Client: The target is an M23 family metallopeptidase from Chryseobacterium.

Target sequence: MKTKLLMIIFSFLNCWVFSQYRCPMNSGTIILFQPKPDFHPYDHPDETRDRIQSKNNQVISVSSGKVIKIIQSDSDYSIIIKSSSDNFFVYSNLSNTLFKENDSVEKDQLLGLAIYDKYYASYVMDFQFWKKDESVKVDLKCSNPD

Starting minibinder: LRIIKISPYFRIRIVLMPTDDDDDGLYAVVEFDPDDDDDYEDGLFYNDNDDEYYPAYYDPETGRYIIIFPL

In silico complex, binder last:
């Protein structure tokens, strides 16, 4: 009994290293080598931002929450979703969205479509996770590259 | 000749800033290149989503312009 309890506690503690979420794109793969950003060569905010590519253009919410802000210039959308714990999910490089500011979002809902990127020859979006003002790397359950 | 997309159009950060009520508030800081955005003109950014104009500020740390949204 004590050994089984200790193994359960140990397994539970190990699961606390990283939050895990589904891939926000079906058949999505994380792009590992990106061009350097042109306006922050010293700042490495990219370390917590994941760029995801797929032949499928659908962008899926990885969480429930509320749409707190949408930034749009023509057909380029970025969406900020707030969860109940002051966690923020940011989905960028979308060509459209199905949501409006203050809408509720459920996990696995279609948020919108990713923009096609000629350089990657696929649909590409950017994903960020924030705990308040801290950018946090999460474990996205995306596919391995083909 | 292929044109490489160097960075996302909007680079978004979340920051903590003092508010008027002595509490800190969370804000989205959205960086953009004014040369690449038709919605920027004369120090204003037009957000197509809410049809509102926002002041854009020069950020000397990045050499880019930013807009700030309270969260």
């Amino acid at each position: 009994m004590k050994t089984k309890l200790l193994m359960i506690i140990f397994s539970f503690l190990n699961c606390w290293v990283f939050s895990q979420y589904r891939c926000p794109m079906n058949s999505g793969t994380i792009i590992l080598f990106q061009p350097k950003p042109d306006f922050h060569p010293y700042d490495h905010p990219d370390e917590t931002r994941d760029r995801i590519q797929s032949k499928n253009n659908q962008v899926i919410s990885v969480s429930s929450g509320k749409v707190i802000k949408i930034i749009q210039s023509d057909s380029d959308y970025s969406i900020i979703i707030k969860s109940s714990s002051d966690n923020f999910f940011v989905y960028s490089n979308l060509s459209n969205t199905l949501f409006k500011e203050n809408d509720s979002v459920e996990k696995d809902q279609l948020l919108g479509l990713a923009i096609y990127d000629k350089y990657y020859a696929s649909y590409v979006m950017d994903f960020q996770f924030w705990k308040k003002d801290e950018s946090v790397k999460v474990d996205l359950k995306c596919s391995n590259p083909d | 000749l292929r044109i490489i997309k160097i960075s996302p159009y909007f680079r978004i950060r979340i920051v903590l800033m003092p508010t008027d009520d002595d509490d800190d508030g969370l804000y989205a800081v959205v960086e953009f290149d004014p040369d690449d955005d038709d919605d920027y003109e004369d120090g204003l950014f037009y957000n197509d989503n809410d049809d509102e104009y926002y002041p854009a500020y020069y950020d000397p740390e990045t050499g880019r312009y930013i807009i700030i949204f309270p969260l």

All structures and binding outcomes discussed here are computed predictions, not measurements.

Is it true that S7P and F10Y in the binder would leave binding unaffected?

Consultant: No, predicted binding drops. Binder loop residue F10 lies against target I71 and S73, whereas Y10 hydrogen-bonds to S73 and leaves I71. Binder V30 also loses I71, so reduced hydrophobic contact may be the cost, though neither substitution can be singled out. The starting design remains the reference, the best so far.

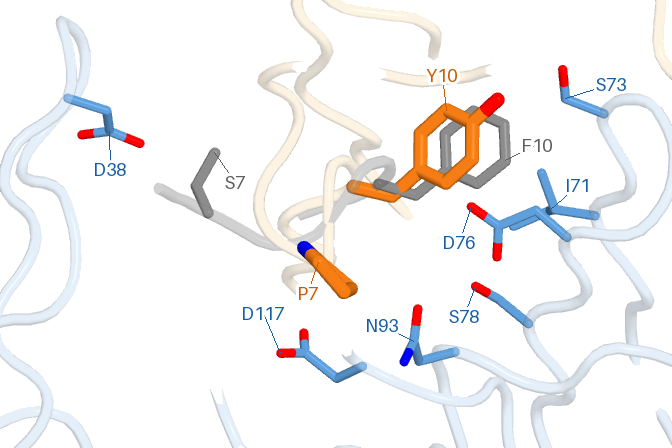
F10Y and S7P near target I71, S73 and D76, with old side chains gray, new ones orange and target residues blue. Dashes in these pictures mark polar contacts in a single prediction; the description keeps to bonds found in a majority of the models.

Client: Do R11K and D48N disrupt the binder's association with the target?

Consultant: No, modelled association is about the same, and the reference stands. On the binder's first strand, K11 gives up arginine's contacts with target F39 and P45. Loop residue N48 keeps the backbone hydrogen bond with target Q72, but sheds both a hydrogen bond and a charge repulsion with target D74, which may cancel out.

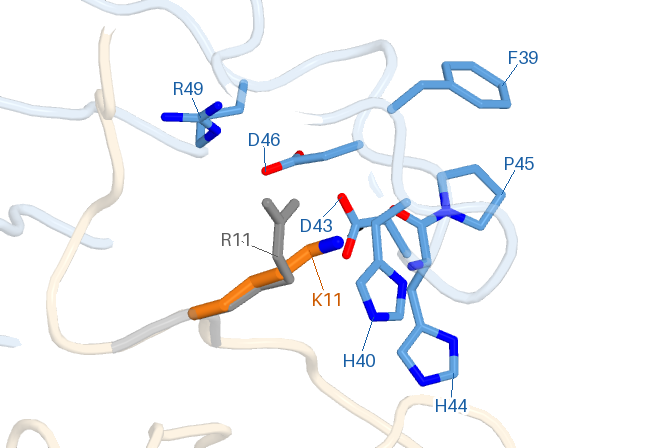
R11K with target F39, D43, P45 and D46.

Client: Do F10L and F45R strengthen the binder's hold?

Consultant: No, the predicted hold weakens. Both phenylalanines rest on target I71, while their replacements only graze the target. A new salt bridge from binder D50 to target K69 apparently cannot make up for the lost packing.

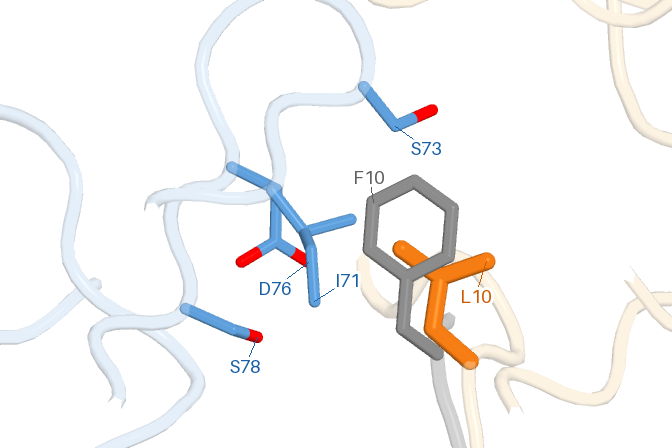
F10L with target I71, S73, D76 and S78.

Client: Would K5H and R11L leave binding unaffected?

Consultant: Yes, essentially, in the prediction. Binder loop position 5 has no lasting contact either way, and L11 keeps target P45 while losing F39. That suggests the arginine is dispensable.

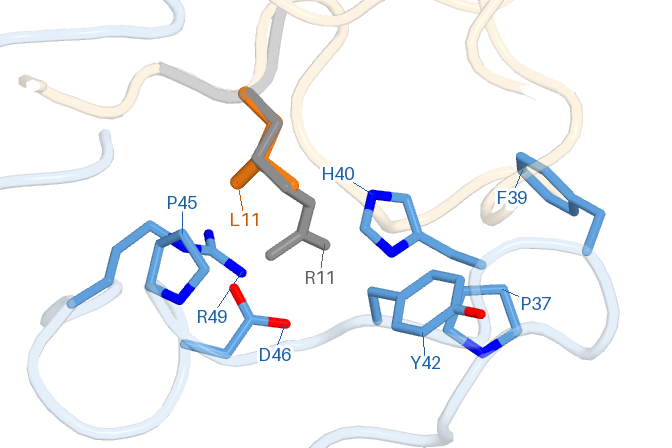
R11L with target F39, P45 and D46.

Client: Do R11Q and D33T disrupt association?

Consultant: No, predicted association improves, and this variant becomes the reference. Binder Q11 leaves target F39 and P45 and just brushes D46, while loop position 33 goes from no steady contact to grazing target F39.

The binder also shifts: its K5 forms a salt bridge with target D74, its P70 backbone hydrogen-bonds to target K69, and its F10 comes off target I71 and S73. The benefit plausibly comes from this new seating, with neither substitution separately creditable.

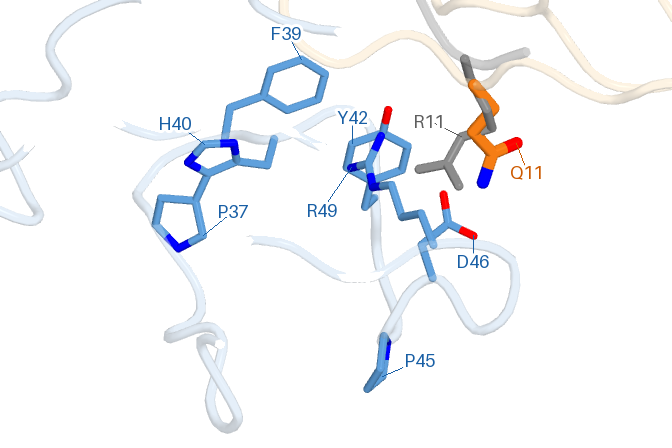
R11Q with target F39, P45 and D46.

Client: Do I14D and N47Y strengthen the new reference's hold?

Consultant: No, computed binding is far weaker. On the binder's first strand, I14 sits against target W130 and D133, but aspartate makes no stable contact, probably suiting neither the ring nor the acid. On the third strand, N47 hydrogen-bonds to the backbone of target I70 and Q72, while Y47 retains only Q72. The binder shifts, and its I12 loses a backbone hydrogen bond to target Q128.

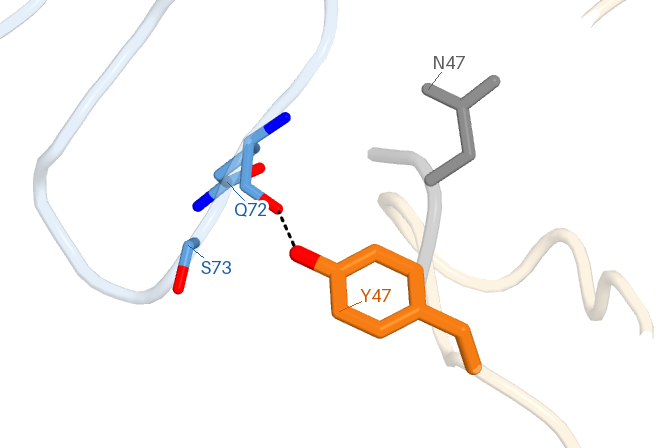
N47Y with target Q72 and S73, the old binder laid onto the new pose.

Client: Is it true that F10S and N49K would make no difference?

Consultant: No, predicted binding falls sharply. Binder F10 has only glancing contacts to lose, but loop residue N49 lies against target I70 and makes a backbone hydrogen bond to Q72. Neither replacement holds a contact. The binder moves, with its I14 taking over target V90 and Q128 from its I12, which suggests the strand slips out of register.

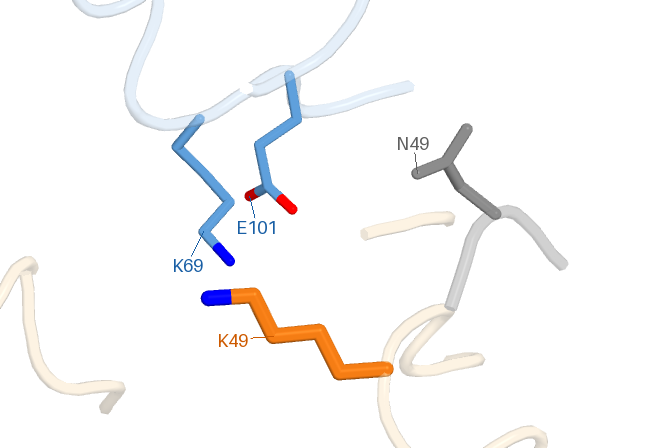
N49K with target K69 and E101, the old binder superimposed on the new pose.

Client: Do I6L and Y9F disrupt association?

Consultant: No, modelled association hardly changes. In this binder loop, L6 settles on target S73, which I6 only skims, and position 9 has no consistent partner with either ring. Both conservative substitutions seem tolerated, but neither is kept.

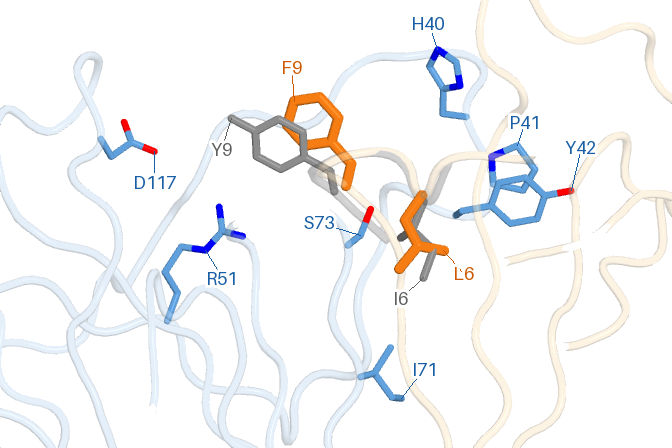
Y9F and I6L with target H40, Y42, I71 and S73.

Client: Do F45L and N49D strengthen binding?

Consultant: No, it is predicted to be much weaker. On the binder's third strand, F45 covers target I71 and S73, and the smaller leucine loses both. Binder D49 loses asparagine's contacts with target I70 and Q72. The pose changes so that the binder's N-terminus pairs with target Q72, suggesting that one or both original residues help anchor this edge.

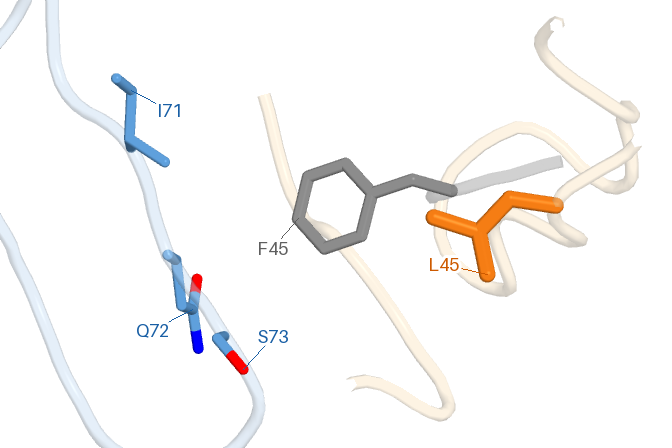
F45L with target I71, Q72 and S73.

Client: Would Y9Q and F69D leave binding as it is?

Consultant: No, expected binding drops steeply. Binder position 9 gains contact with target Y42. On the fifth strand, F69 rests on target I71, whereas D69 forms a salt bridge with target K69. The binder shifts, and its F45 loses I71 too. An exposed charge pair is probably poor compensation for that aromatic packing.

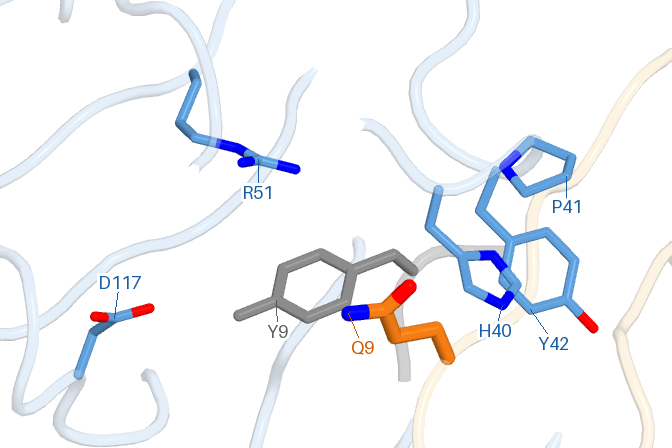
Y9Q with target H40, P41 and Y42.

Client: Do Y9T and N49W disrupt association?

Consultant: Yes, predicted association is weaker. Binder T9 picks up target D43, and W49 keeps asparagine's contacts with target I70 and Q72 while reaching Y77, T97, F99 and K100. These added contacts do not explain the decline.

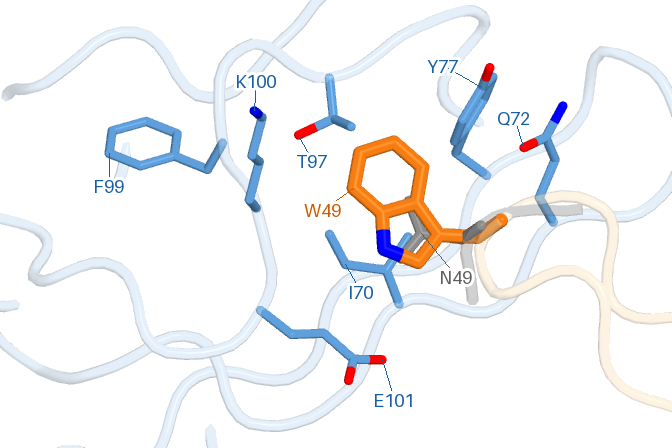
N49W with target I70, Q72, Y77 and F99.

Client: Do P8K and F10Y strengthen the hold?

Consultant: Yes, modelled binding strengthens, and this variant becomes the reference. Binder loop position 8 has no steady contact before or after. Where F10 only skims the surface, Y10 nestles against target D76 and S92 and hydrogen-bonds to D76, S78 and the backbone of N93.

A hydroxyl suits that polar patch and is the likely explanation, although P8K may contribute. The earlier F10Y variant has a different companion, S7P, and precedes the shift in pose. There the tyrosine meets target S73 instead.

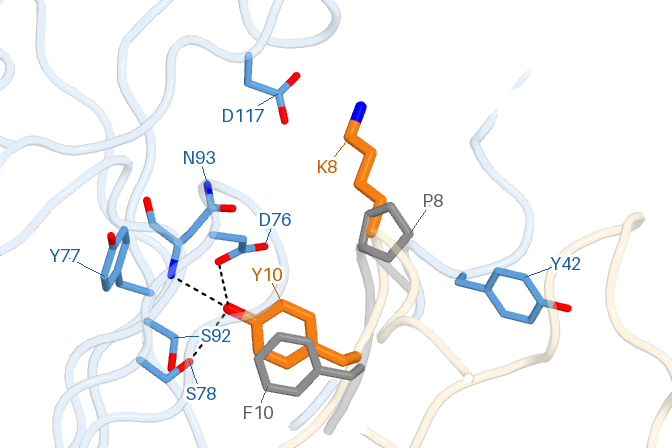
F10Y and P8K with target D76, S78, S92 and N93.

Client: Is it true that Y9D and M17L would leave this reference's binding unaffected?

Consultant: Yes, it is predicted to be essentially unaffected. In this reference, binder Y9 hydrogen-bonds to target H40 and lies against H40 and Y42, while D9 merely brushes target R51. Those ring contacts therefore look optional. Binder loop position 17 has no regular partner in either form.

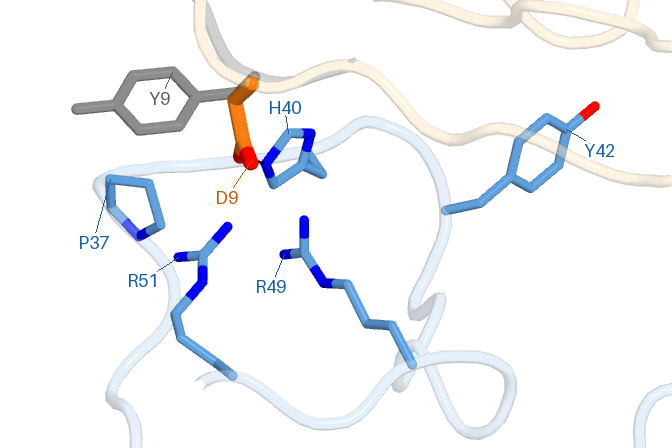
Y9D with target H40, Y42 and R51.

Client: Does Y9D paired with F45Y disrupt association?

Consultant: Yes, severely, according to the prediction. Binder D9 again loses the ring contacts, but its tolerance in the previous variant points to F45Y. Y45 trades packing against target I71 and S73 for a hydrogen bond to the Q72 backbone, and binder Y10 loses target S92 and N93. Accommodating the hydroxyl may pull the ring off its hydrophobic partner.

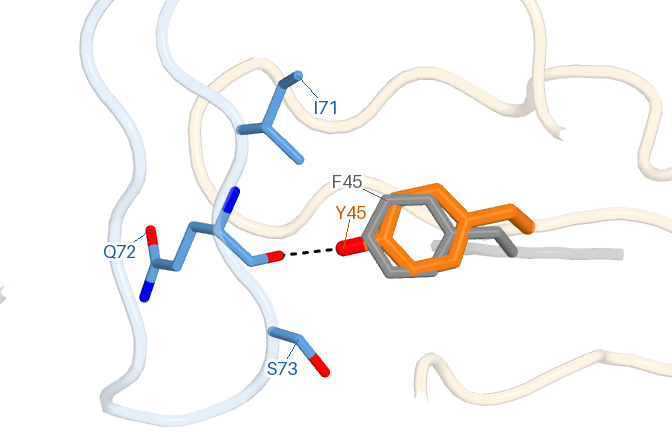
F45Y with target I71, Q72 and S73.

Client: Do Y54W and P70Y strengthen binding?

Consultant: No, computed binding weakens. Position 54, on the binder's fourth strand, still grazes target K69, and position 70, on the fifth, keeps its backbone hydrogen bond to that lysine. Binder K5 stops packing against target D74, but the contacts offer little further explanation.

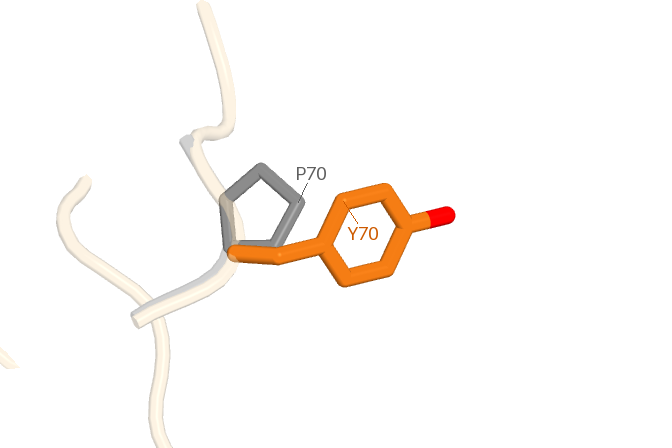
P70Y, with no target residue near enough to be drawn.

Client: Would Q11T and I14Y leave binding unchanged?

Consultant: No, predicted binding drops greatly. Binder T11 loses glutamine's contact with target D46. Y14 keeps target W130 and D133, adds F88 and K132, and hydrogen-bonds to the K132 backbone. However, binder L26 loses K132 and binder L71 loses F88, so the larger ring may crowd out its neighbours. Its effect cannot be separated from that of Q11T.

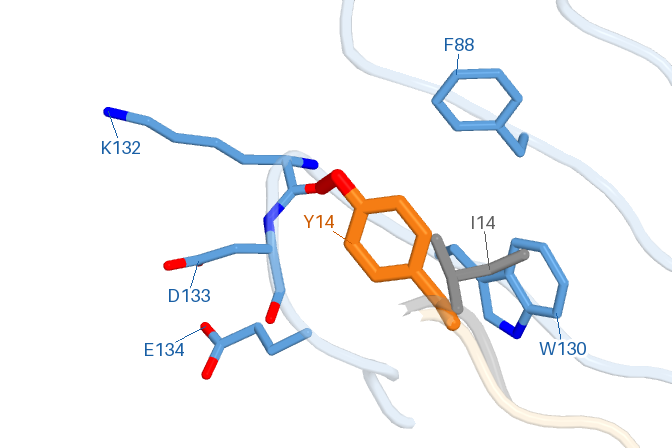
I14Y with target F88, W130, K132 and D133.

Client: Do R13L and F69W disrupt association?

Consultant: Yes, modelled association declines. On the binder's first strand, L13 rests on target W130 as arginine does, while W69 keeps target I71 and adds K69. Yet binder P70 loses its backbone hydrogen bond to K69, and binder Y10 loses target S92. The bulkier tryptophan may disturb the fit, though R13L could share responsibility.

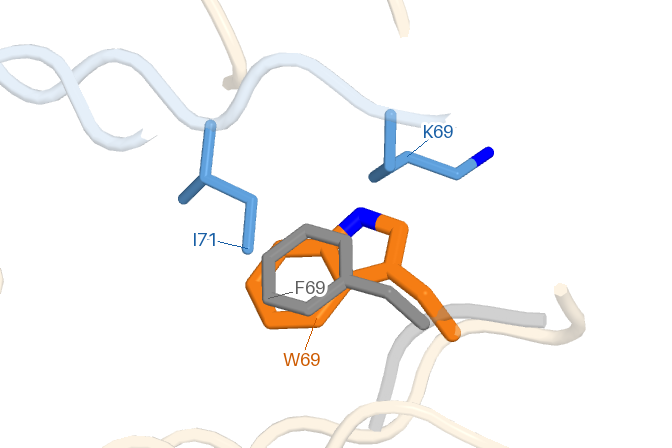
F69W with target K69 and I71.

Client: Do Q11R and D48P strengthen the hold?

Consultant: No, predicted binding stays roughly level, so the reference stands. Binder R11 adds a salt bridge to target D46 and a hydrogen bond to the H44 backbone. P48 removes the repulsion with target D74, but neighbouring binder N49 loses its backbone hydrogen bond to target Q72. The gains and the loss may balance.

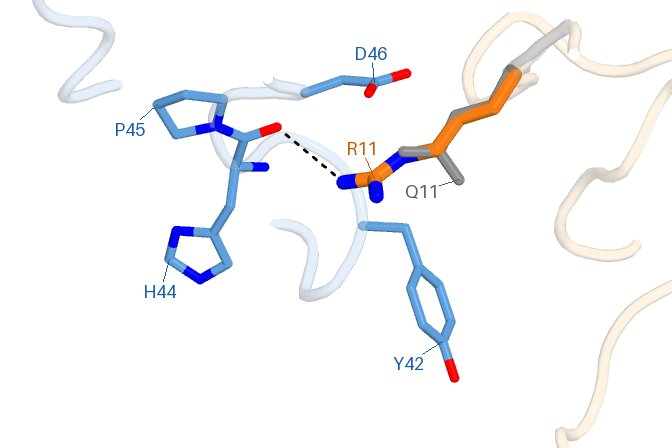
Q11R with target H44, P45 and D46.

Client: Which design is best overall?

Consultant: The variant carrying P8K, F10Y, R11Q and D33T. It is predicted to bind far better than the start, with a confidently modelled interface.

Its sequence: LRIIKISKYYQIRIVLMPTDDDDDGLYAVVEFTPDDDDDYEDGLFYNDNDDEYYPAYYDPETGRYIIIFPL

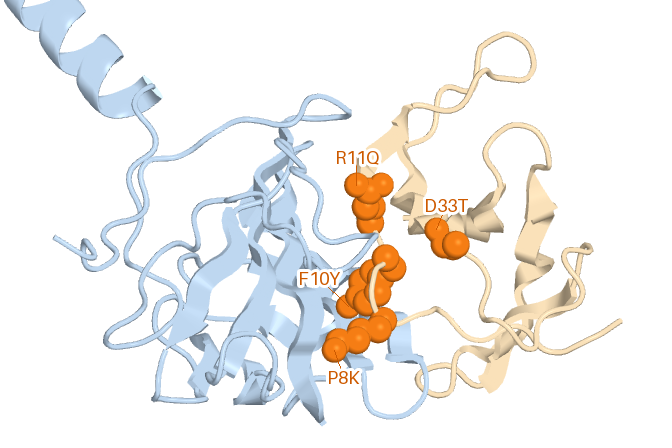
The final complex, with the target pale blue, the binder pale orange and side chains that differ from the start as orange spheres.

Client: What does this target want from a binder?

Consultant: The predictions favor covering target I71 with phenylalanines at binder positions 45 and 69. Around them, binder N47, N49 and the P70 backbone supply hydrogen bonds along the target strand from K69 to Q72.

They also favor aliphatic side chains on the neighbouring surface: binder I12 against target V90, with its backbone bonded to Q128, binder I14 against target W130, and binder L26 and L71 against target F88. In the final pose, binder Y10 suits the polar patch of target D76, S78 and N93, and binder K5 complements target D74. Binder positions 9, 11 and 48 accept more variety.

The things to avoid are a smaller, charged or hydroxyl-bearing side chain at binder position 45, an acid or extra bulk at 14 or 69, and charge or bulk at 49. Because the substitutions come in pairs, these remain inferences. Overall, the predictions favor preserving the hydrophobic packing and backbone hydrogen bonds over adding contacts that displace them.